User: The target is the bacterial cation tolerance protein CutA: MQKQPIWVLVNCNSDEEGEKIGRTVLKKHLGGCFDIFPRKLTEYFWPPKSGKIEKAGGCLLIIETLLDKYKEVTKEAKHFHSDQLPFIGYIQIHGVSNQYLKWLQGELK

The starting binder is a nanobody, numbered sequentially along its chain: QVQLVESGGGLVQPGGSLRLSCAASGSLSDFKNVGWYRQAPGKQRELVAHITIYGRTGYADSVKGRFTISRDNAKNTVYLQMNSLKPEDTAVYYCNEVVLGPGGHPDYSYGDDLSWGQGTQVTVSS

Co-folded model of the target and the binder:
Amino acid sequence: MQKQPIWVLVNCNSDEEGEKIGRTVLKKHLGGCFDIFPRKLTEYFWPPKSGKIEKAGGCLLIIETLLDKYKEVTKEAKHFHSDQLPFIGYIQIHGVSNQYLKWLQGELK
Amino acid sequence: QVQLVESGGGLVQPGGSLRLSCAASGSLSDFKNVGWYRQAPGKQRELVAHITIYGRTGYADSVKGRFTISRDNAKNTVYLQMNSLKPEDTAVYYCNEVVLGPGGHPDYSYGDDLSWGQGTQVTVSS
């Protein structure tokens, strides 16, 4: 039975935050890998419906996992995130090698 | 219940320095983010600095470069080092938790739901 690989994406306010979330996810075997990428520039609408644009920074945390772990990953990310309403989402990875998928399934609980 | 108690205010001449302390009665880690607010006579309370549990800081434009917030979890204390003080810094200073919205920016919609301590008076005058 084929499991659906995904990348979970979390916008973090600092490298330390991304590292804590990523390491927690790995420690609990909810993901097989995490990477942190610096966010060079982020602009977004804030406060709500104000028309104002704010700037932000930090990192993008990417966690490689399976779709059936997404809810648990989100719970951990939200718990350790400094924002009340952080961006957490996922993209589906339509294909990986069978060897990669077997490895990933074997690391998850 | 954990309370935050401010201290360290006083009278200082322009250009002087003060360090404020915000001591938690229990574990400071019960708060994700902590900040310093101030309220001058006749003005609304404003957030001047905040720090997350991971040490990331943010400052109001009016205090950038002059104020430094820091966090010592072992001592359950948040500090505000205020340098190059100006008469317009005169206010009662309060510490409290800070709710961050998306992108790590303060969400001021929670201000009315916070409980405030007595604060500590800072007066900058000749």

Advisor: Every structure and effect discussed here is predicted, and none rests on a binding measurement.

User: Comment on whether methionine in place of the binder's Ile53 favours or disfavours binding.

Advisor: It favours predicted binding. Ile53, in CDR2, has no steady contact with CutA, whereas methionine lies against the target's Phe80 and Ser82. Its longer, flexible side chain probably reaches surface that branched isoleucine cannot. This mutant becomes the parent, the best design so far, on which further swaps are made.

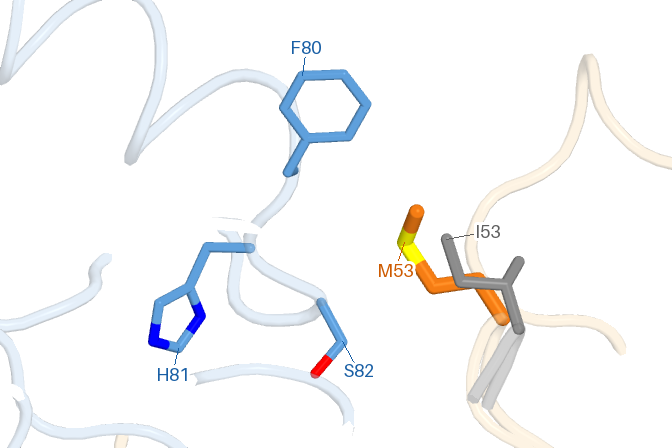
Methionine in place of Ile53 near Phe80, His81 and Ser82, with the old side chain gray, the new one orange and target residues blue. In every panel, a dashed line is a polar contact in that particular model; only those that persist from model to model count as bonds in the text.

User: Is binding lost with alanine in place of Leu100 and methionine in place of Gly103?

Advisor: Yes, predicted binding declines, so the parent stays. In CDR3, alanine keeps the backbone pairing with the target's Gln84 but gives up leucine's contact with Ser82. Methionine reaches the target's Asn11, Thr42 and Tyr44, yet the binder's Pro102 and His105 lose their hydrogen bonds to that tyrosine. These losses may outweigh the new packing, though either swap could be responsible.

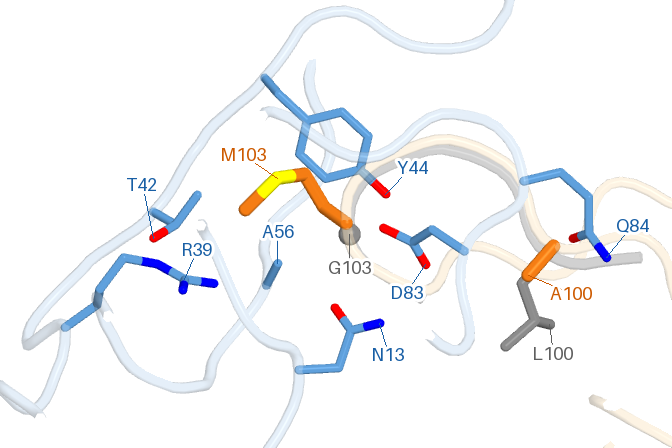
Alanine in place of Leu100 and methionine in place of Gly103, with the target's Thr42, Tyr44 and Gln84.

User: Are asparagine in place of Pro102 and arginine in place of Gly103 tolerated without loss of affinity?

Advisor: Yes, and predicted affinity even improves, making this the new parent. Asparagine keeps proline's contacts with the target's Tyr44 and Trp46 and adds a hydrogen bond to the Leu85 backbone, with which the binder's Gly101 now also pairs. Arginine lies along the target's Thr42 and Tyr44, despite the like charge of Arg39 nearby. The pair may anchor CDR3 better, although the binder's Met53 loses its contacts.

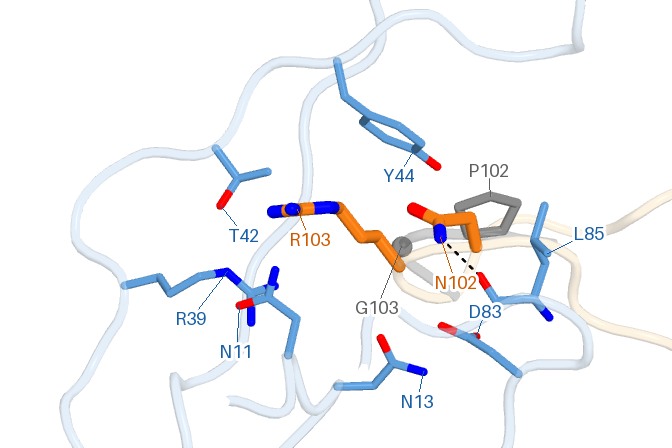
Asparagine in place of Pro102 and arginine in place of Gly103, with the target's Arg39, Thr42, Tyr44 and Leu85.

User: Do glycine in place of Leu100 and asparagine in place of Gly101 favour or disfavour binding?

Advisor: They strongly disfavour predicted binding, and neither is kept. Asparagine preserves the backbone pairing with the target's Gln84 and Leu85 and adds contact with Gln84. Glycine, however, loses leucine's contact with the target's Ser82 and may loosen the loop. The contacts alone hardly explain so large a drop.

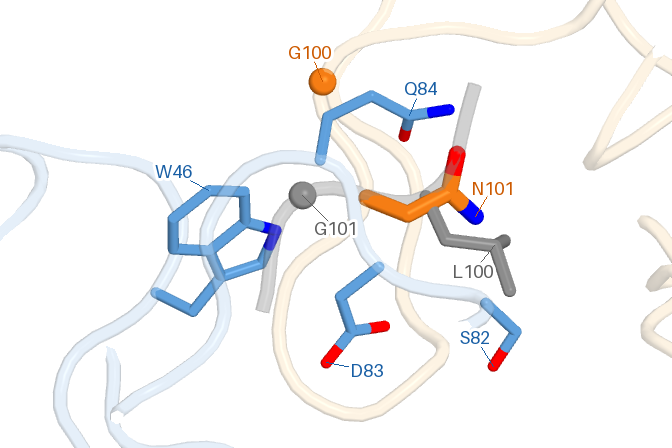
Glycine in place of Leu100 and asparagine in place of Gly101, with the target's Ser82, Asp83 and Gln84.

User: Is binding lost with glycine in place of Arg103 and phenylalanine in place of His105?

Advisor: Yes, modelled binding declines, and the parent stands. Glycine keeps the backbone bond to the target's Asp83 but leaves Thr42 and Tyr44 without arginine's packing. Phenylalanine occupies much the same site as histidine but cannot make its hydrogen bonds to the target's Tyr44 and Lys55 backbone. Either loss could matter.

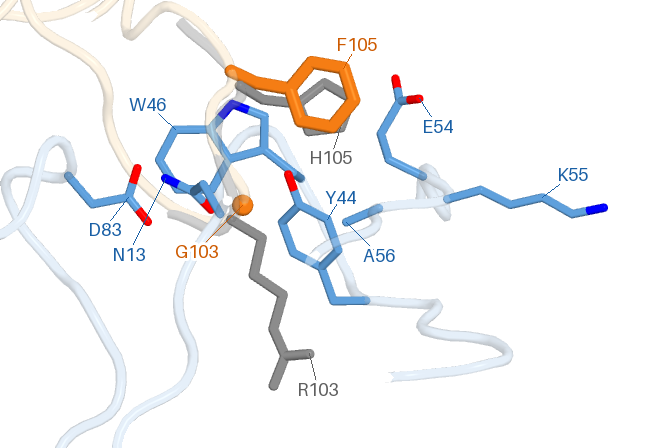
Glycine in place of Arg103 and phenylalanine in place of His105, with the target's Tyr44, Trp46, Lys55 and Asp83.

User: Are glycine in place of Val99, valine in place of Leu100 and asparagine in place of Gly104 tolerated?

Advisor: No, predicted affinity falls sharply, and the mutant is dropped. It has no reliable placement on CutA, so only the old contacts can be read. In the parent, Val99 and Leu100 meet the target's Gln84 and Ser82, while the Gly104 backbone bonds to Asn13 and Asp83. A side chain at 104 might crowd that close approach, but this is not tested alone.

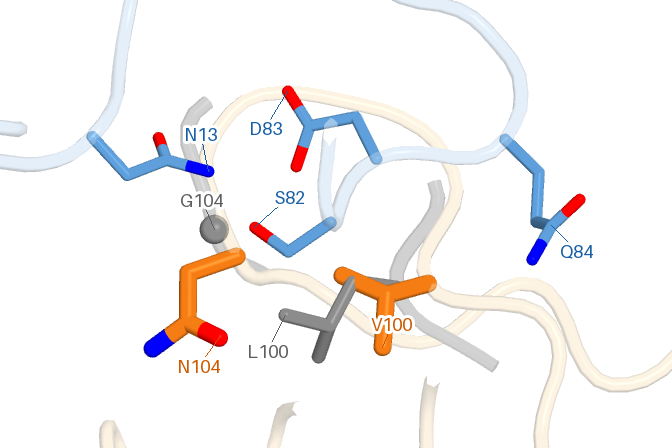
Valine in place of Leu100 and asparagine in place of Gly104, with the target's Asn13, Ser82, Asp83 and Gln84.

User: Comment on glycine in place of Asn33, valine in place of Tyr54 and tryptophan in place of Pro106.

Advisor: Together they heavily disfavour computed binding, leaving no trustworthy arrangement of the complex, so the parent remains. All three loops are affected. In the parent, Asn33 bonds to the target's Ser82 backbone, Tyr54 rests on Glu16, Glu17 and Lys20 while bonding to the Phe80 backbone, and the Pro106 backbone bonds to Trp46. The damage cannot be assigned to one swap.

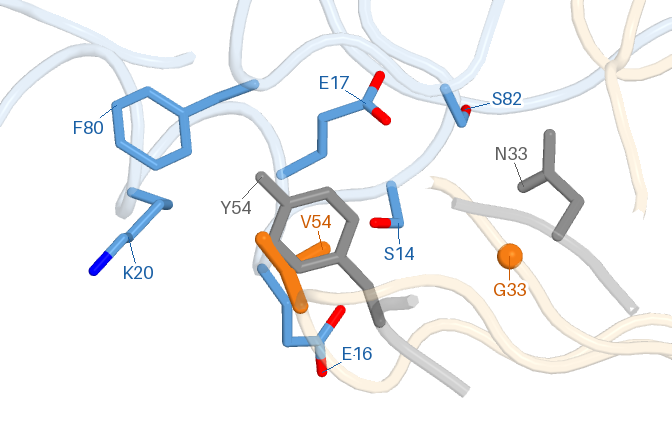
Glycine in place of Asn33 and valine in place of Tyr54, with the target's Glu16, Glu17, Lys20, Phe80 and Ser82.

User: Is binding lost with lysine in place of both Arg56 and His105?

Advisor: No, the prediction is that it's gained, and both lysines enter the parent. Lys56 only grazes the target's Asn13 and Ser14, where arginine had a hydrogen bond to the Asn13 backbone. Lys105 keeps contact with the target's Tyr44 and Trp46 and the bond to the Lys55 backbone, but loses histidine's bond to Tyr44. Its charge may suit the target's nearby Glu54, but the contacts do not account for the gain.

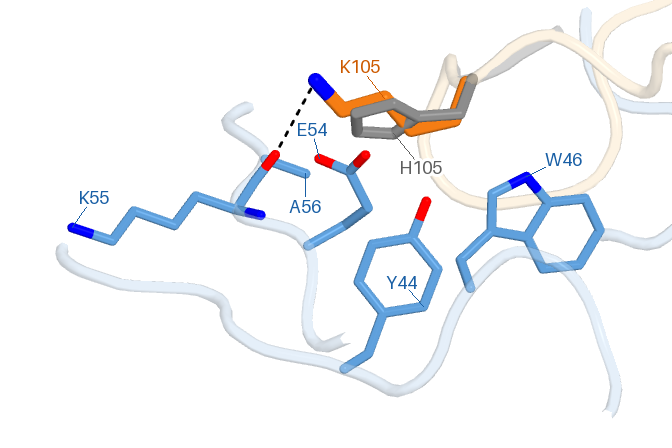
Lysine in place of His105, with the target's Tyr44, Trp46, Glu54 and Lys55.

User: Are phenylalanine in place of Asn33 and serine in place of Arg103 tolerated without loss of affinity?

Advisor: No, much of the expected affinity is lost, with no dependable binding position, and both swaps are discarded. Phenylalanine cannot supply asparagine's side-chain bond to the target's Ser82 backbone. Serine is probably too short to cover the target's Tyr44 and Ala56 as arginine does.

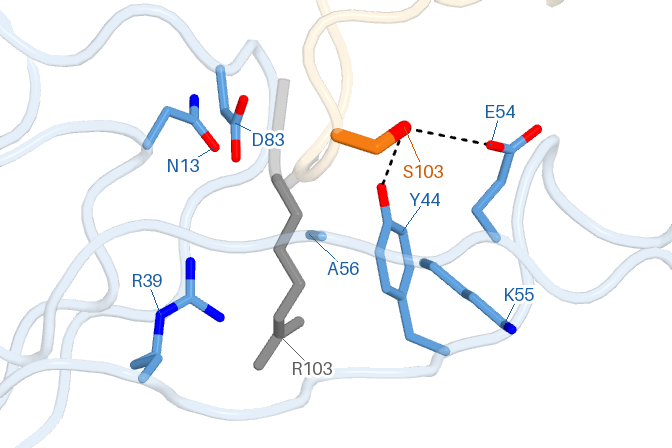
Serine in place of Arg103, with the target's Arg39, Tyr44, Ala56 and Asp83.

User: Do glutamate in place of Tyr54 and asparagine in place of Gly104 favour or disfavour binding?

Advisor: They greatly disfavour predicted binding, and the parent is unchanged. The mutant's position on CutA is uncertain. Glutamate would replace an aromatic ring with a negative charge beside the target's Glu16 and Glu17, which could repel it. Asparagine may again disturb the approach to the target's Asn13 and Asp83.

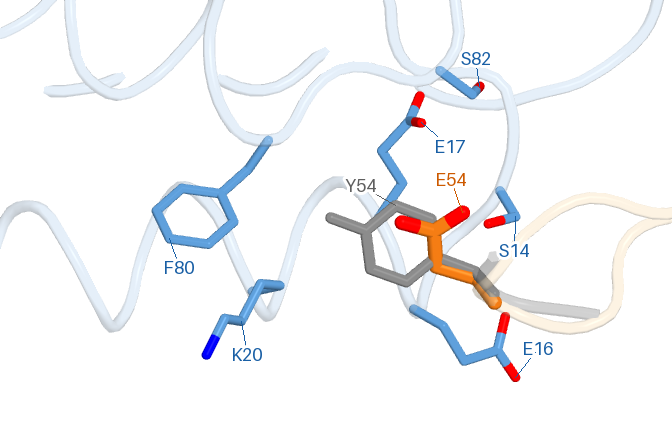
Glutamate in place of Tyr54, laid onto the parent's pose, with the target's Glu16, Glu17, Lys20 and Phe80.

User: Is binding lost with tyrosine in place of Leu100 and leucine in place of Lys105?

Advisor: Yes, computed binding declines, so neither carries forward. Tyrosine reproduces leucine's contacts with the target's Ser82 and Gln84. Leu105 sits against the target's Tyr44, Trp46 and Glu54 but lacks the hydrogen bond to the Lys55 backbone. Phenylalanine lacked it too, which suggests that this position benefits from a donor.

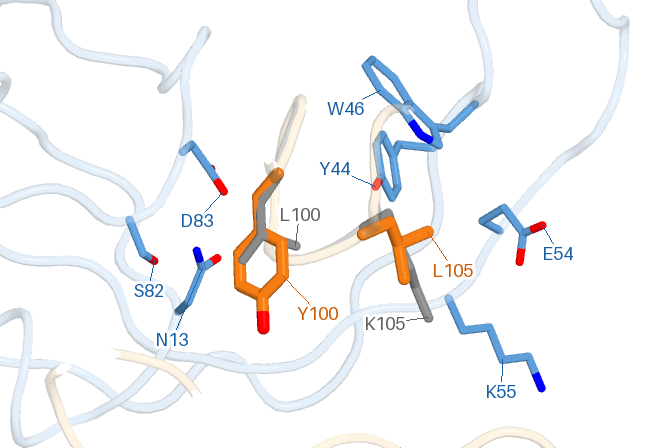
Tyrosine in place of Leu100 and leucine in place of Lys105, with the target's Tyr44, Trp46, Lys55 and Ser82.

User: Are arginine in place of Tyr54, lysine in place of Gly101 and alanine in place of Asp107 tolerated?

Advisor: No, predicted affinity drops steeply, no convincing complex emerges, and the parent is retained. Asp107 only brushes the target's Trp46, so the other swaps seem likelier causes. Arginine could complement the target's glutamates but gives up the tyrosine ring, and lysine adds bulk where Gly101 pairs with the target's Gln84 and Leu85 backbone.

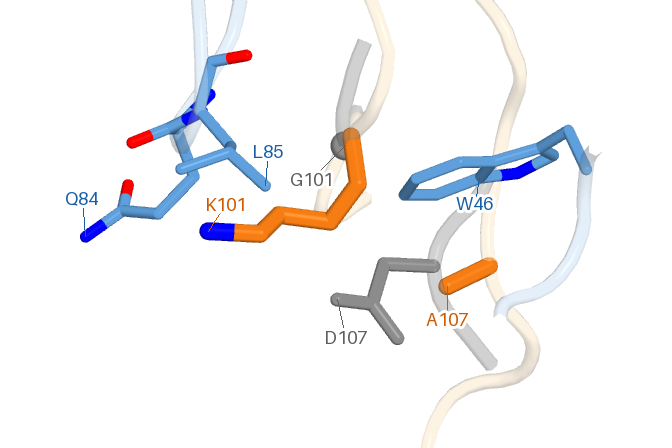
Lysine in place of Gly101 and alanine in place of Asp107, laid onto the parent's pose, with the target's Trp46, Gln84 and Leu85.

User: Comment on aspartate in place of Thr52, tryptophan in place of Asp107 and glutamate in place of Asp112.

Advisor: They favour modelled binding, and this mutant becomes the parent. Where aspartate made only glancing contact with the target's Trp46, tryptophan spreads over Trp46, Pro48, Gln84 and Leu85. The binder's Tyr110 also gains a hydrogen bond to Gln84. Asp52 keeps threonine's contact with the target's Ser82 but sits near the like-charged Glu17, and position 112 has no lasting contact before or after. Covering the largely nonpolar patch with tryptophan is the likeliest benefit, though no mutant isolates it.

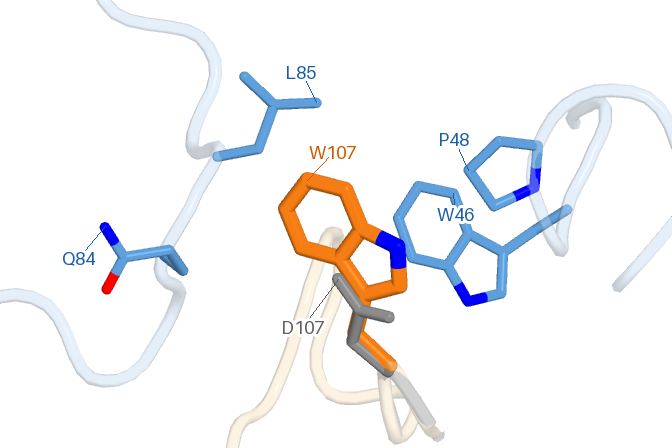
Tryptophan in place of Asp107, with the target's Trp46, Pro48, Gln84 and Leu85.

User: Is binding lost with glycine in place of Tyr54?

Advisor: Yes, predicted binding declines severely, so tyrosine stays. Glycine loses the packing against the target's Glu16, Glu17 and Lys20 and the bond to the Phe80 backbone, and the binder's Asp52 slips off Ser82. As a lone swap, this shows that the tyrosine matters, probably because its ring covers the aliphatic stems of those helix residues while its hydroxyl makes the bond.

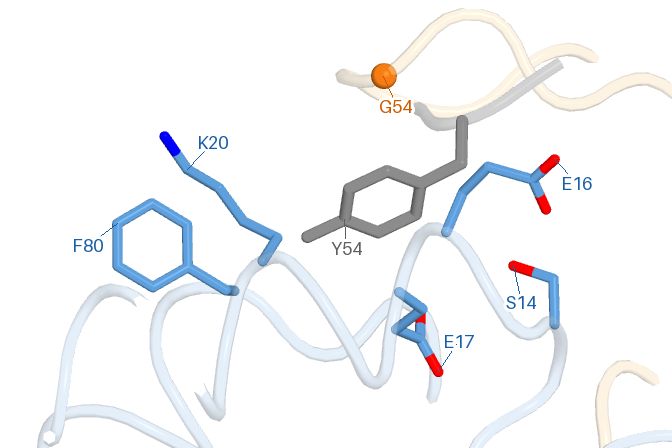
Glycine in place of Tyr54, with the target's Glu16, Glu17, Lys20 and Phe80.

User: Are asparagine in place of Tyr54 and alanine in place of Gly101 tolerated without loss of affinity?

Advisor: No, the predicted loss is large, and the parent holds. Asparagine bonds to the target's Glu17 but misses Glu16, Lys20 and Phe80. Alanine touches the target's Trp46 and keeps the backbone pairing with Leu85, but not with Gln84. A new salt bridge from the binder's Lys105 to the target's Glu54 does not appear to compensate.

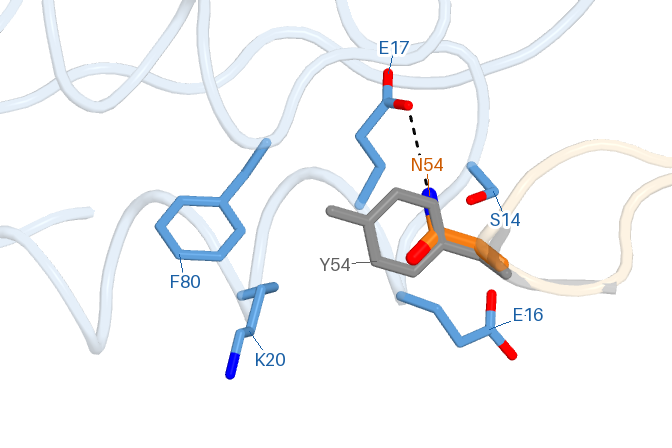
Asparagine in place of Tyr54, with the target's Glu16, Glu17, Lys20 and Phe80.

User: Does isoleucine in place of Arg103 favour or disfavour binding?

Advisor: It disfavours expected binding and is not adopted. Isoleucine removes the like charge near the target's Arg39 and still touches Tyr44 and Ala56, but it exchanges contact with Thr42 for Glu54. The binder's Asn102 also loses its backbone bond to Tyr44. Arginine's long, unbranched chain seems to fit well enough to offset any repulsion.

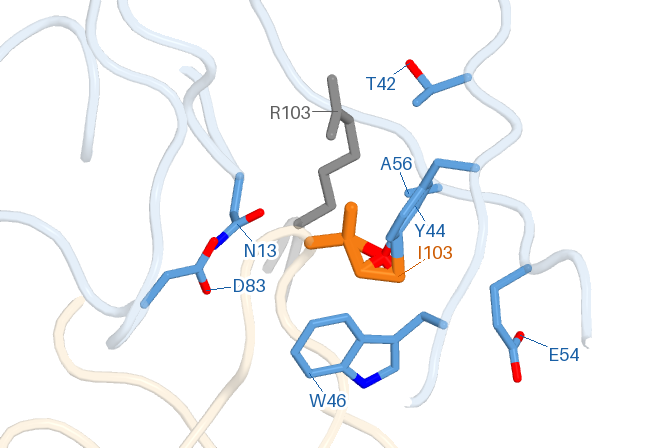
Isoleucine in place of Arg103, with the target's Thr42, Tyr44, Glu54 and Ala56.

User: Is binding lost with tyrosine in place of Arg103 and asparagine in place of Pro106?

Advisor: Yes, predicted binding declines markedly, and both are set aside. Tyrosine keeps arginine's packing and adds a hydrogen bond to the target's Asn11. However, Asn106 loses proline's backbone bond to the target's Trp46, and the binder's Leu100 and Asn102 come away from Ser82 and Tyr44 respectively. A bulky ring or the loss of proline's rigidity may distort the loop.

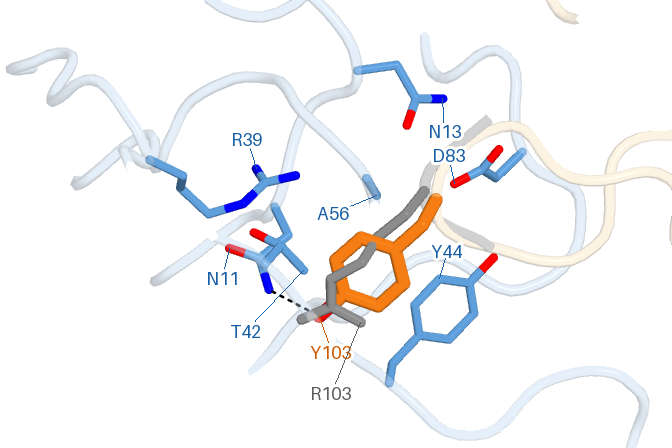
Tyrosine in place of Arg103, with the target's Asn11, Arg39, Thr42, Tyr44 and Ala56.

User: Which design is best overall, and what does this target want from a binder?

Advisor: The best is the last parent, carrying Asp52, Met53, Lys56, Asn102, Arg103, Lys105, Trp107 and Glu112. It is predicted to bind far better than the start, with a confidently modelled interface: QVQLVESGGGLVQPGGSLRLSCAASGSLSDFKNVGWYRQAPGKQRELVAHIDMYGKTGYADSVKGRFTISRDNAKNTVYLQMNSLKPEDTAVYYCNEVVLGNRGKPWYSYGEDLSWGQGTQVTVSS

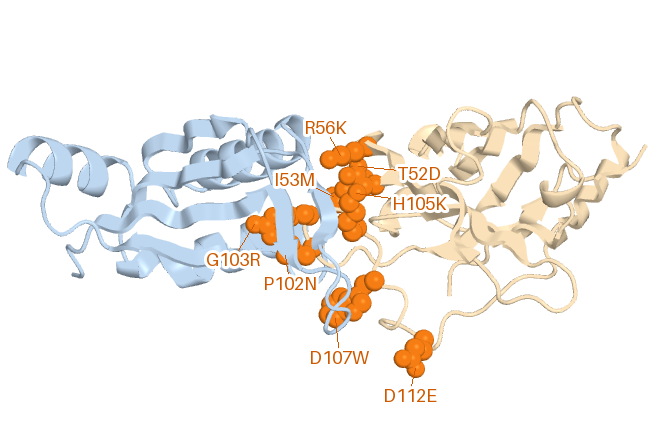
The final complex, with the target pale blue, the binder pale orange and side chains that differ from the start as orange spheres.

The predictions favour a binder that grips the target's loop from His81 to Leu85, largely through backbone hydrogen bonds. The binder's Lys32 and Asn33 supply donors, Met53 and Leu100 rest against Ser82, and the backbone from 100 to 104 bonds along Asp83, Gln84 and Leu85. On one flank, the predictions favour tyrosine at binder position 54 against the helix bearing Glu16, Glu17 and Lys20. On the other, around the target's Tyr44 and Trp46, they favour asparagine at 102, arginine at 103, a donor such as lysine at 105 and a broad aromatic at 107.

The clearest things to avoid are removing the Tyr54 ring and putting isoleucine at 103. With less certainty, since these swaps come only in combinations, the predictions also argue against side chains at Gly101 and Gly104, purely nonpolar residues at 105, and replacing Asn33, Leu100 or Pro106.